The target was the septation regulator SpoVG from Heliobacterium, possibly a single domain of it: MMVTNVKLKKFDAERKVKAVVSVTLDNAFVVHDIKVVESPKGLIVTMPSRKIRSGGYRDIAHPISQEAREMISKAVLDTFERAQIEGASTL

The starting binder was a 120-residue nanobody: EVQLAESGGGLVEPGGSLRLSCAASGRTFSDLTMGWGRQAPGKQRELVATIFTSGEELYVDSVKGRFTISRDNAKNTVYLQMNSLKPEDTAVYYCNAKYLDSGGRRISSWGQGTQVTVSS

Predicted starting complex, target first:
């Protein structure tokens, strides 16, 4: 399984949610609403989630292996890095 | 954790060249996305160039065509070749390394910096 595209939907370096992306897997399956989020220890990539009745959240889709998690996270964060550099250029 | 050591800064006249080096240790170098940032007095630190683990290079527009980032994985070293230097390039230049930790967080580590001054 490979990430074959990452599409940047929103980019806002000033907010806790830094970016929203869509990830295409194997040119065949897309996951929307993946986010880059600032946390105390660094940036994390979060899966699309739904609020549940108890007040928490449940992921609609998520990787089930470390390899898949790292692959998706790396692809998303590389896209975020490209956008940061390109955003600095437009000033 | 990653340790970064920059070198190669100095004083140069406008139009001159410098080559910055940064040695990295503490993690497998080929897994690191490497880069350079700079901070001029009274300004925020800005990214200048990035070289991804794939070898893809990206630059901010203000340095495109003048600066070249490169990496030598055998020497655990990233370089910034700076040509056609201008007074506005004057800043402290910082080496940067990015990687995913075991918890899936993107960690960004910075070196201590090397001063580059462009003046006549």
């Amino acid at each position: 399984m490979m990430v074959t595209n990452v599409k940047l939907k929103k980019f806002d370096a000033e907010r806790k949610v830094k970016a929203v992306v869509s990830v295409t897997l194997d040119n065949a399956f897309v996951v929307h609403d993946i986010k880059v989020v600032e946390s105390p220890k660094g940036l994390i990539v979060t899966m699309p989630s739904r609020k549940i009745r108890s007040g928490g959240y449940r992921d609609i889709a998520h990787p089930i292996s470390q390899e898949a998690r790292e692959m998706i996270s790396k692809a998303v964060l590389d896209t975020f890095e490209r956008a940061q550099i390109e955003g600095a250029s437009t000033l | 954790e990653v340790q970064l050591a920059e070198s190669g800064g100095g004083l140069v006249e406008p139009g001159g060249s410098l080559r910055l080096s940064c040695a990295a240790s503490g993690r497998t170098f080929s897994d690191l996305t490497m880069g350079w940032g700079r901070q001029a007095p009274g300004k925020q630190r800005e990214l200048v160039a990035t070289i991804f683990t794939s070898g893809e290079e990206l630059y901010v527009d203000s340095v495109k065509g003048r600066f070249t980032i490169s990496r030598d994985n055998a020497k655990n070293t990233v370089y910034l070749q700076m040509n056609s230097l201008k007074p506005e390039d004057t800043a402290v230049y910082y080496c940067n390394a990015k990687y995913l930790d075991s918890g899936g967080r993107r960690i960004s580590s910075w070196g201590q910096g090397t001063q580059v001054t462009v003046s006549s």

The site was mostly helical, running from target Q66 to S89, with a neighbouring patch of strand and loop from S39 to I44. The binder met it mainly through CDR2 and CDR3. Residues are numbered sequentially along each chain, not by an antibody scheme. All structures and effects described here came from computation, not from experiment.

## Variant 1: position 106

The first substitution was R to W at position 106, in CDR3. The arginine lay against target L43 and L77, formed a salt bridge with E81 and shared a backbone hydrogen bond with L43. Predicted affinity rose, and this variant became the current lead. Tryptophan gave up the salt bridge but kept the other contacts and added target K74. Its broad ring probably suited the leucines and the lysine's hydrocarbon stem.

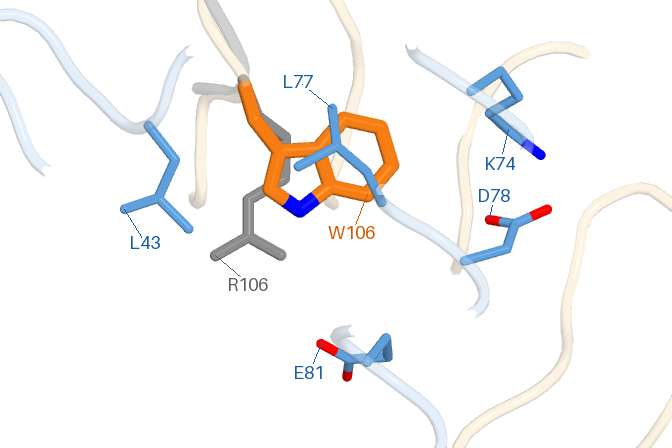
R to W at position 106 near target L43, K74, L77 and E81, with the old side chain gray, the new one orange and target residues blue. Dashes in these pictures mark polar contacts in a single prediction; the text goes by what most predictions agree on, which may be fewer bonds.

## Variant 2: position 100

CDR3 residue L100 rested on target E70, S73 and K74. With L to I at position 100, predicted binding was much weaker. Isoleucine traded target E70 for L77, and binder D61 lost a backbone hydrogen bond to target S89. The side chains are equal in size, so branching nearer the backbone may have disturbed the fit.

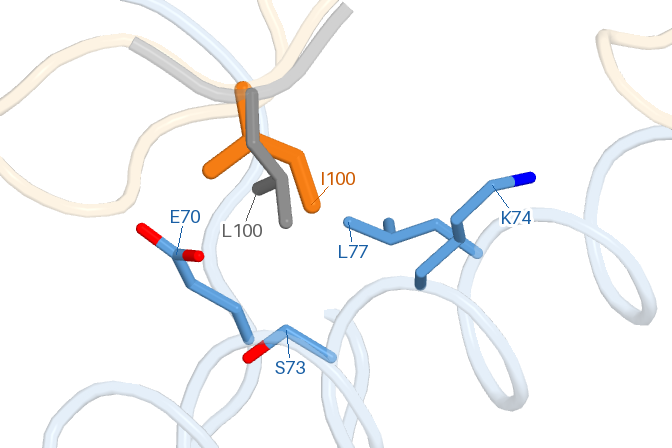
L to I at position 100, with target E70, S73, K74 and L77.

## Variant 3: position 56

E to Y at position 56 replaced a CDR2 glutamate that formed a salt bridge with target R82. The variant came out far behind in the prediction. The complex could not be modelled with confidence, so the tyrosine's contacts were unknown, though losing the charge pair was a plausible cause.

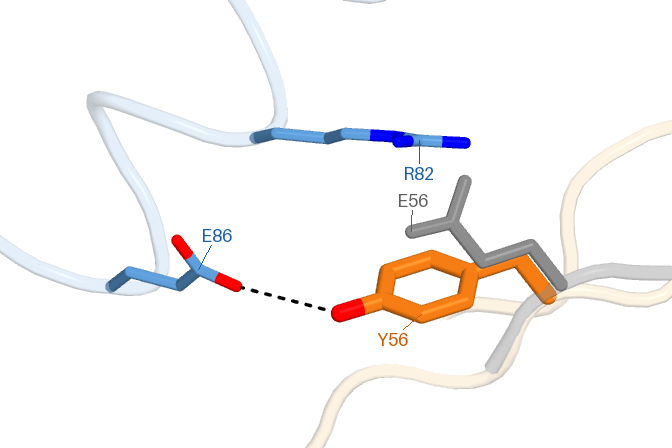
E to Y at position 56, with target R82 and E86.

## Variant 4: position 105

In CDR3, R105 touched target K41 and I44, with its positive charge near the lysine's. R to Y at position 105 was predicted to stabilize the complex and was carried forward. Tyrosine contacted the same residues, probably offering them a good packing surface without the repulsion.

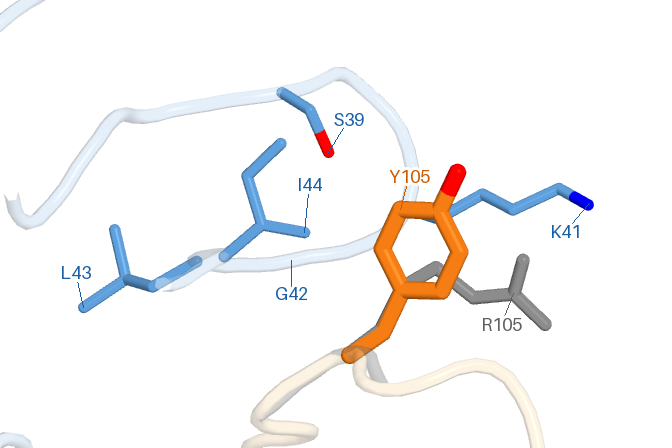
R to Y at position 105, beside target K41 and I44.

## Variant 5: position 105

Next came Y to Q at position 105, replacing the ring that lay against target K41 and I44. Predicted affinity fell. Glutamine still touched both and even added a hydrogen bond to target S39. Since it too was uncharged, the ring itself seemed to contribute something beyond relief from repulsion.

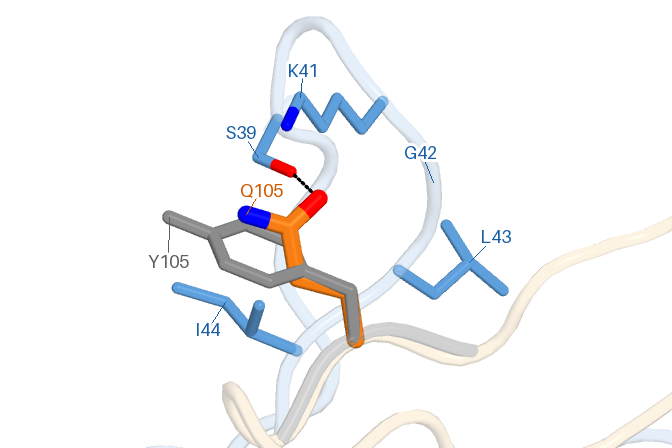
Y to Q at position 105, with target S39, K41 and I44.

## Variant 6: position 52

F52, in CDR2, lay across target D78, E81 and R82. F to L at position 52 brought a predicted gain and joined the current lead. Leucine kept only D78. Elsewhere, binder L47, T53 and V60 came against target Q84, K74 and I85 respectively, while binder T50 left I85. The smaller side chain may have let the surrounding surfaces settle together.

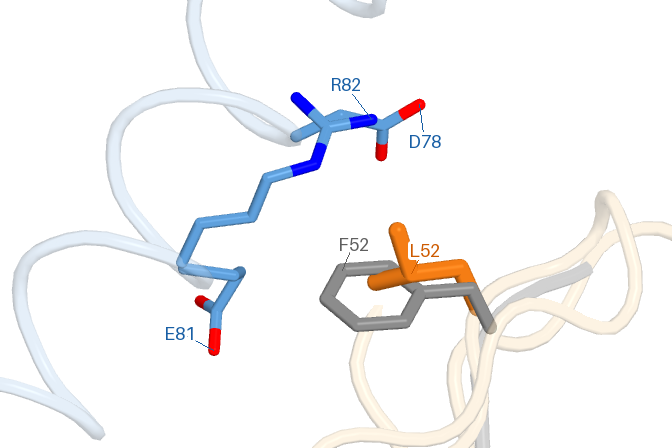
F to L at position 52, facing target D78, E81 and R82.

## Variant 7: position 59

Y to V at position 59 altered a CDR2 residue that only grazed target I85 and S89. Predicted binding was about the same, and the current lead stood. Valine was equally peripheral, and although binder L47 and T50 gained contact with target I85, no clear benefit followed.

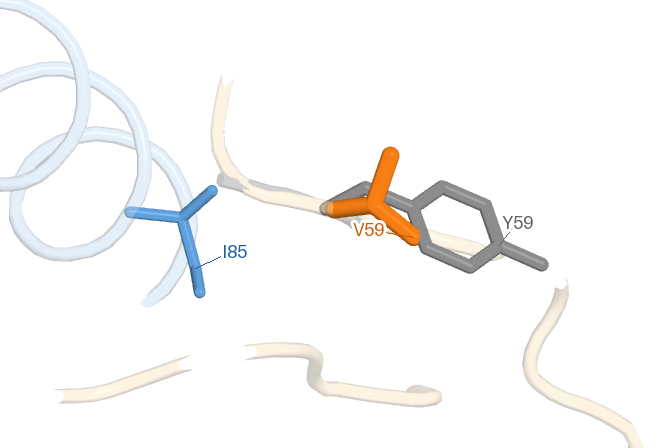
Y to V at position 59, near target I85.

## Variant 8: position 52

L to V at position 52 shortened the side chain resting on target D78. The result was a large predicted loss. Valine scarcely reached D78. Taken with phenylalanine, this suggested a preferred size here: long enough to meet the helix without crowding it.

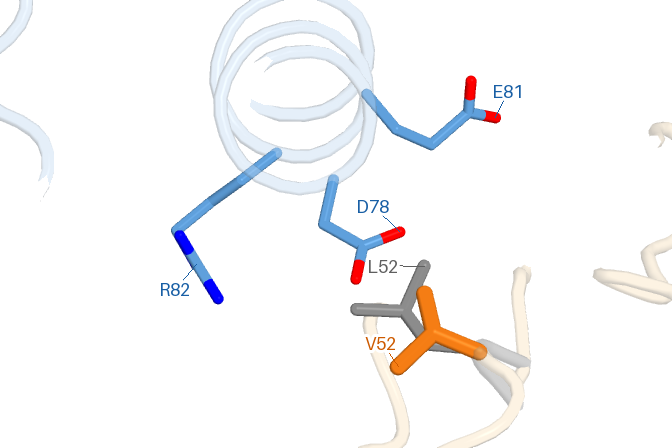
L to V at position 52, with target D78, E81 and R82.

## Variant 9: position 33

In CDR1, T33 just brushed target K74. T to I at position 33 was predicted to destabilize the complex greatly. Isoleucine pressed against target D78 and E81. Binder D31 gained a salt bridge to target K74, but binder T53 lost its hydrogen bond and packing there, and binder L47 left target Q84. A larger nonpolar group beside acidic residues may have been costly and displaced its neighbours.

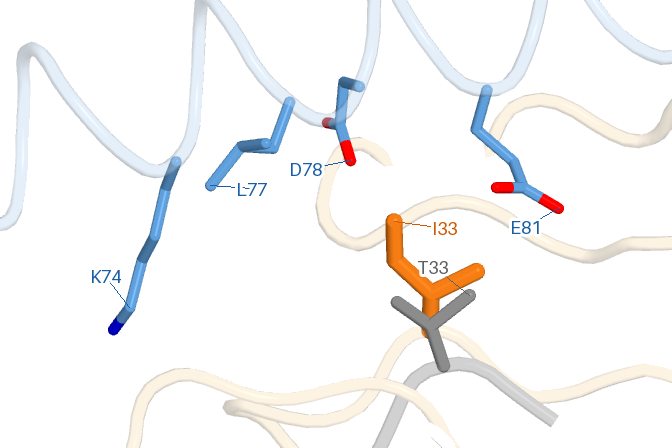
T to I at position 33, among target K74, L77, D78 and E81.

## Variant 10: position 56

E to Y at position 56 was tried again, now in a binder carrying Y105 and L52, where the glutamate both leaned on target R82 and paired with its charge. Predicted affinity fell sharply. Tyrosine touched R82 without a salt bridge, and binder D61 lost its hold on target S89. Packing apparently could not replace the negative charge.

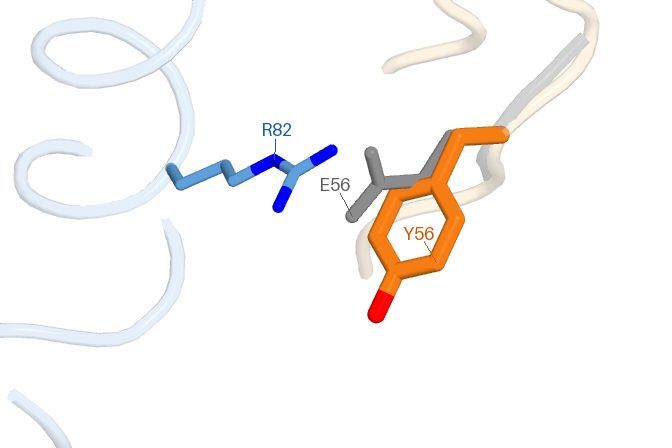
E to Y at position 56, beside target R82.

## Variant 11: position 99

Y to W at position 99 enlarged a CDR3 residue with no lasting contact with the target. The prediction was essentially unchanged, and the substitution was not kept. Tryptophan found no steady partner either.

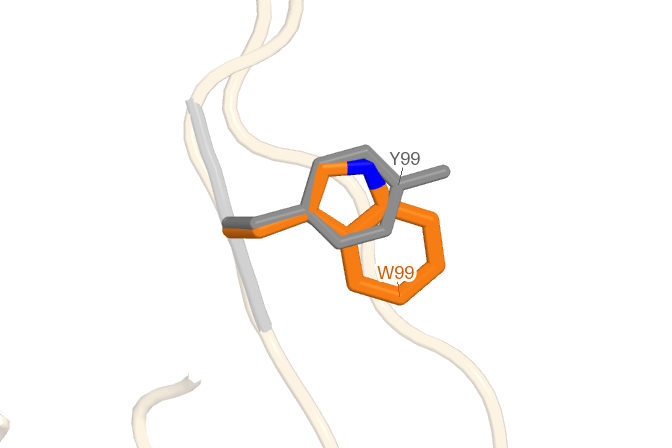
Y to W at position 99, with no target residue close enough to draw.

## Variant 12: position 100

L to D at position 100 put a charge where leucine had met target E70 and S73. This variant came out behind in the prediction. Aspartate formed a salt bridge with target R69 but lost the leucine's packing. Binder S102 and W106 also lost hydrogen bonds to target Q66 and E81 respectively, although binder T50 gained one to E81. As with isoleucine, leucine's particular fit seemed hard to replace.

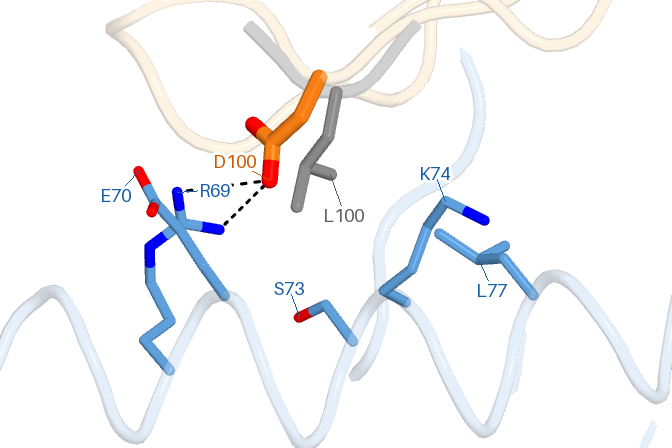
D in place of L at position 100, with target R69, E70 and S73.

## Variant 13: position 103

G103, in CDR3, had no steady contact with the target. G to S at position 103 left predicted affinity about level and was not adopted. Serine also stayed clear of the target, and binder T53's loss of packing against target K74 had no evident cost.

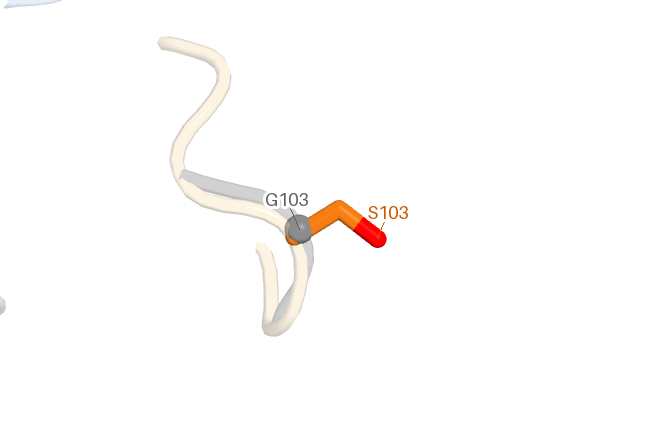
G to S at position 103, with no target residue near enough to show.

## Variant 14: position 102

S to V at position 102 changed a CDR3 residue whose backbone formed a hydrogen bond with target Q66. There was no clear predicted gain or loss, so serine stayed. Valine kept the bond, as might be expected of a contact made by the main chain.

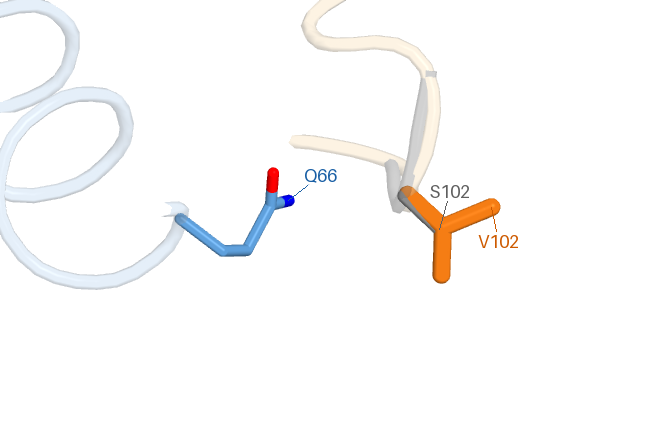
S to V at position 102, next to target Q66.

## Variant 15: position 56

E to H at position 56 replaced the glutamate that lay against target R82 and formed a salt bridge with it. Predicted binding was weaker. Histidine made a hydrogen bond to R82, while binder D61 let go of target S89 and contacts around target E81 rearranged. The penalty was smaller than with tyrosine, perhaps because a hydrogen bond partly stood in for the charge pair.

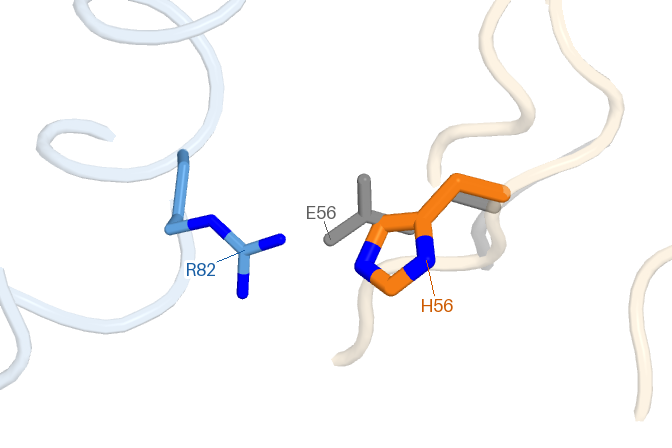
E to H at position 56, with target R82.

## Variant 16: position 103

G to N at position 103 added an amide where glycine had no stable target contact. The variant came out roughly even in the prediction and was set aside. Asparagine likewise remained out of steady reach.

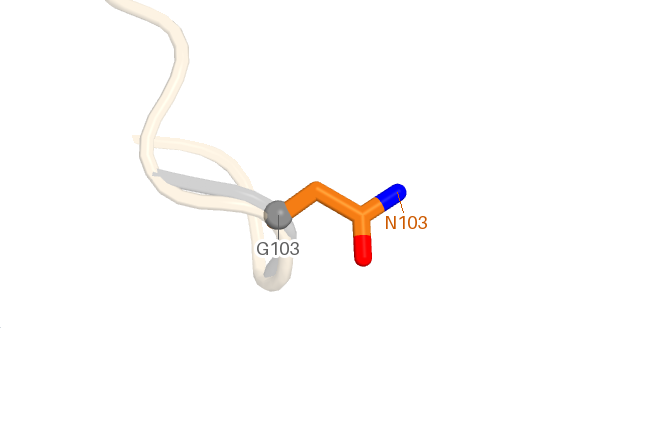
G to N at position 103, with no target residue in drawing range.

## Variant 17: position 103

G to L at position 103 gave the same unengaged glycine position a nonpolar side chain. Predicted affinity hardly moved, and glycine remained. Leucine skimmed target I44, probably too lightly to matter.

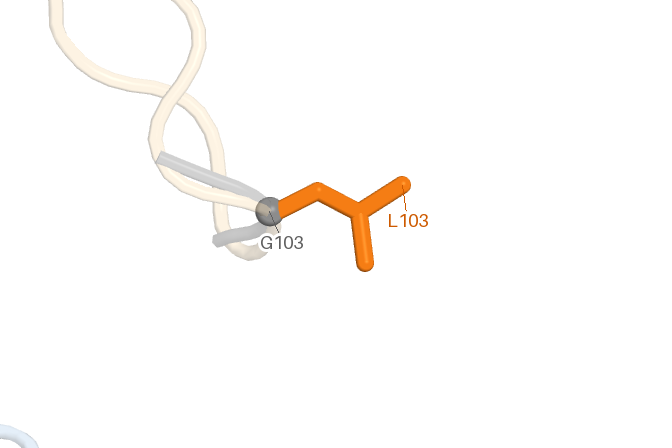
G to L at position 103, with no target residue close enough to include.

## Variant 18: position 59

Y to F at position 59 removed the hydroxyl from the tyrosine at the fringe of target I85 and S89. Predicted binding held steady, leaving the current lead in place. Phenylalanine made the same glancing contacts, suggesting that the hydroxyl contributed little.

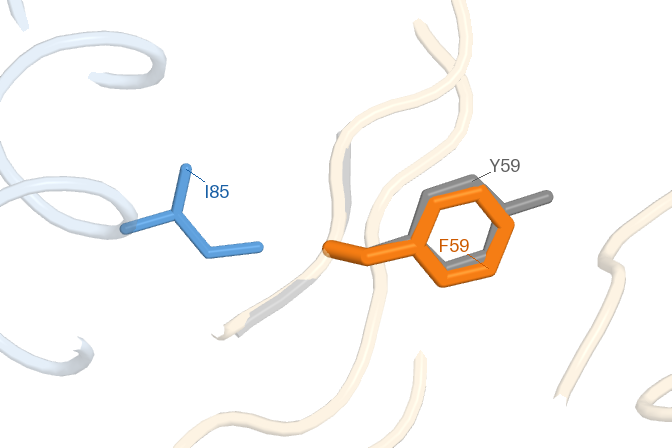
Y to F at position 59, near target I85.

## What the target wants

The best design combined R to W at position 106, R to Y at position 105 and F to L at position 52. It came out far ahead of the start in the prediction, with a confidently modelled interface.

Its sequence was: EVQLAESGGGLVEPGGSLRLSCAASGRTFSDLTMGWGRQAPGKQRELVATILTSGEELYVDSVKGRFTISRDNAKNTVYLQMNSLKPEDTAVYYCNAKYLDSGGYWISSWGQGTQVTVSS

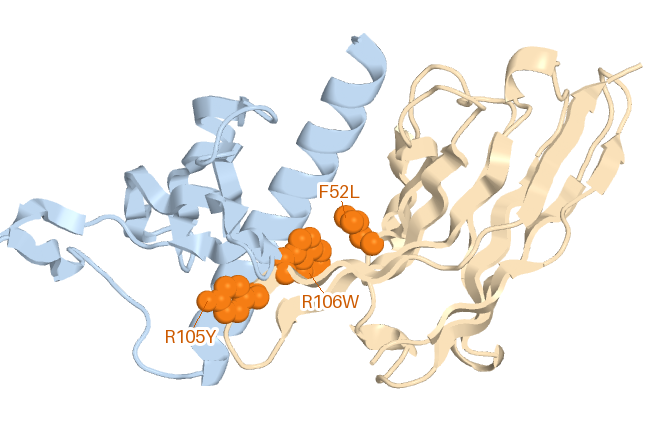
The final complex, with the target pale blue, the binder pale orange and the side chains that differ from the start as orange spheres.

In CDR3, the predictions favored aromatic rings: W106 against target L43, K74, L77 and E81, and Y105 against target K41 and I44. They favored leucine at binder position 100, on target E70 and S73, and at position 52, on target D78. Position 56 did best with a negative charge opposite target R82.

Other binder contacts were never substituted, so their importance was untested. These included K98 with target E81, T53 with K74, L58 and V60 with I85, and D61 with S89. Binder positions 59, 99, 102 and 103 tolerated the substitutions tried but offered no predicted gain.

The predictions argued against a positive charge beside target K41, a neutral replacement for binder E56, and isoleucine's nonpolar bulk at binder position 33. They also disfavored swapping the leucines at 52 and 100 for side chains that branch next to the backbone. A new hydrogen bond or salt bridge did not guarantee a predicted gain when an existing close fit was lost.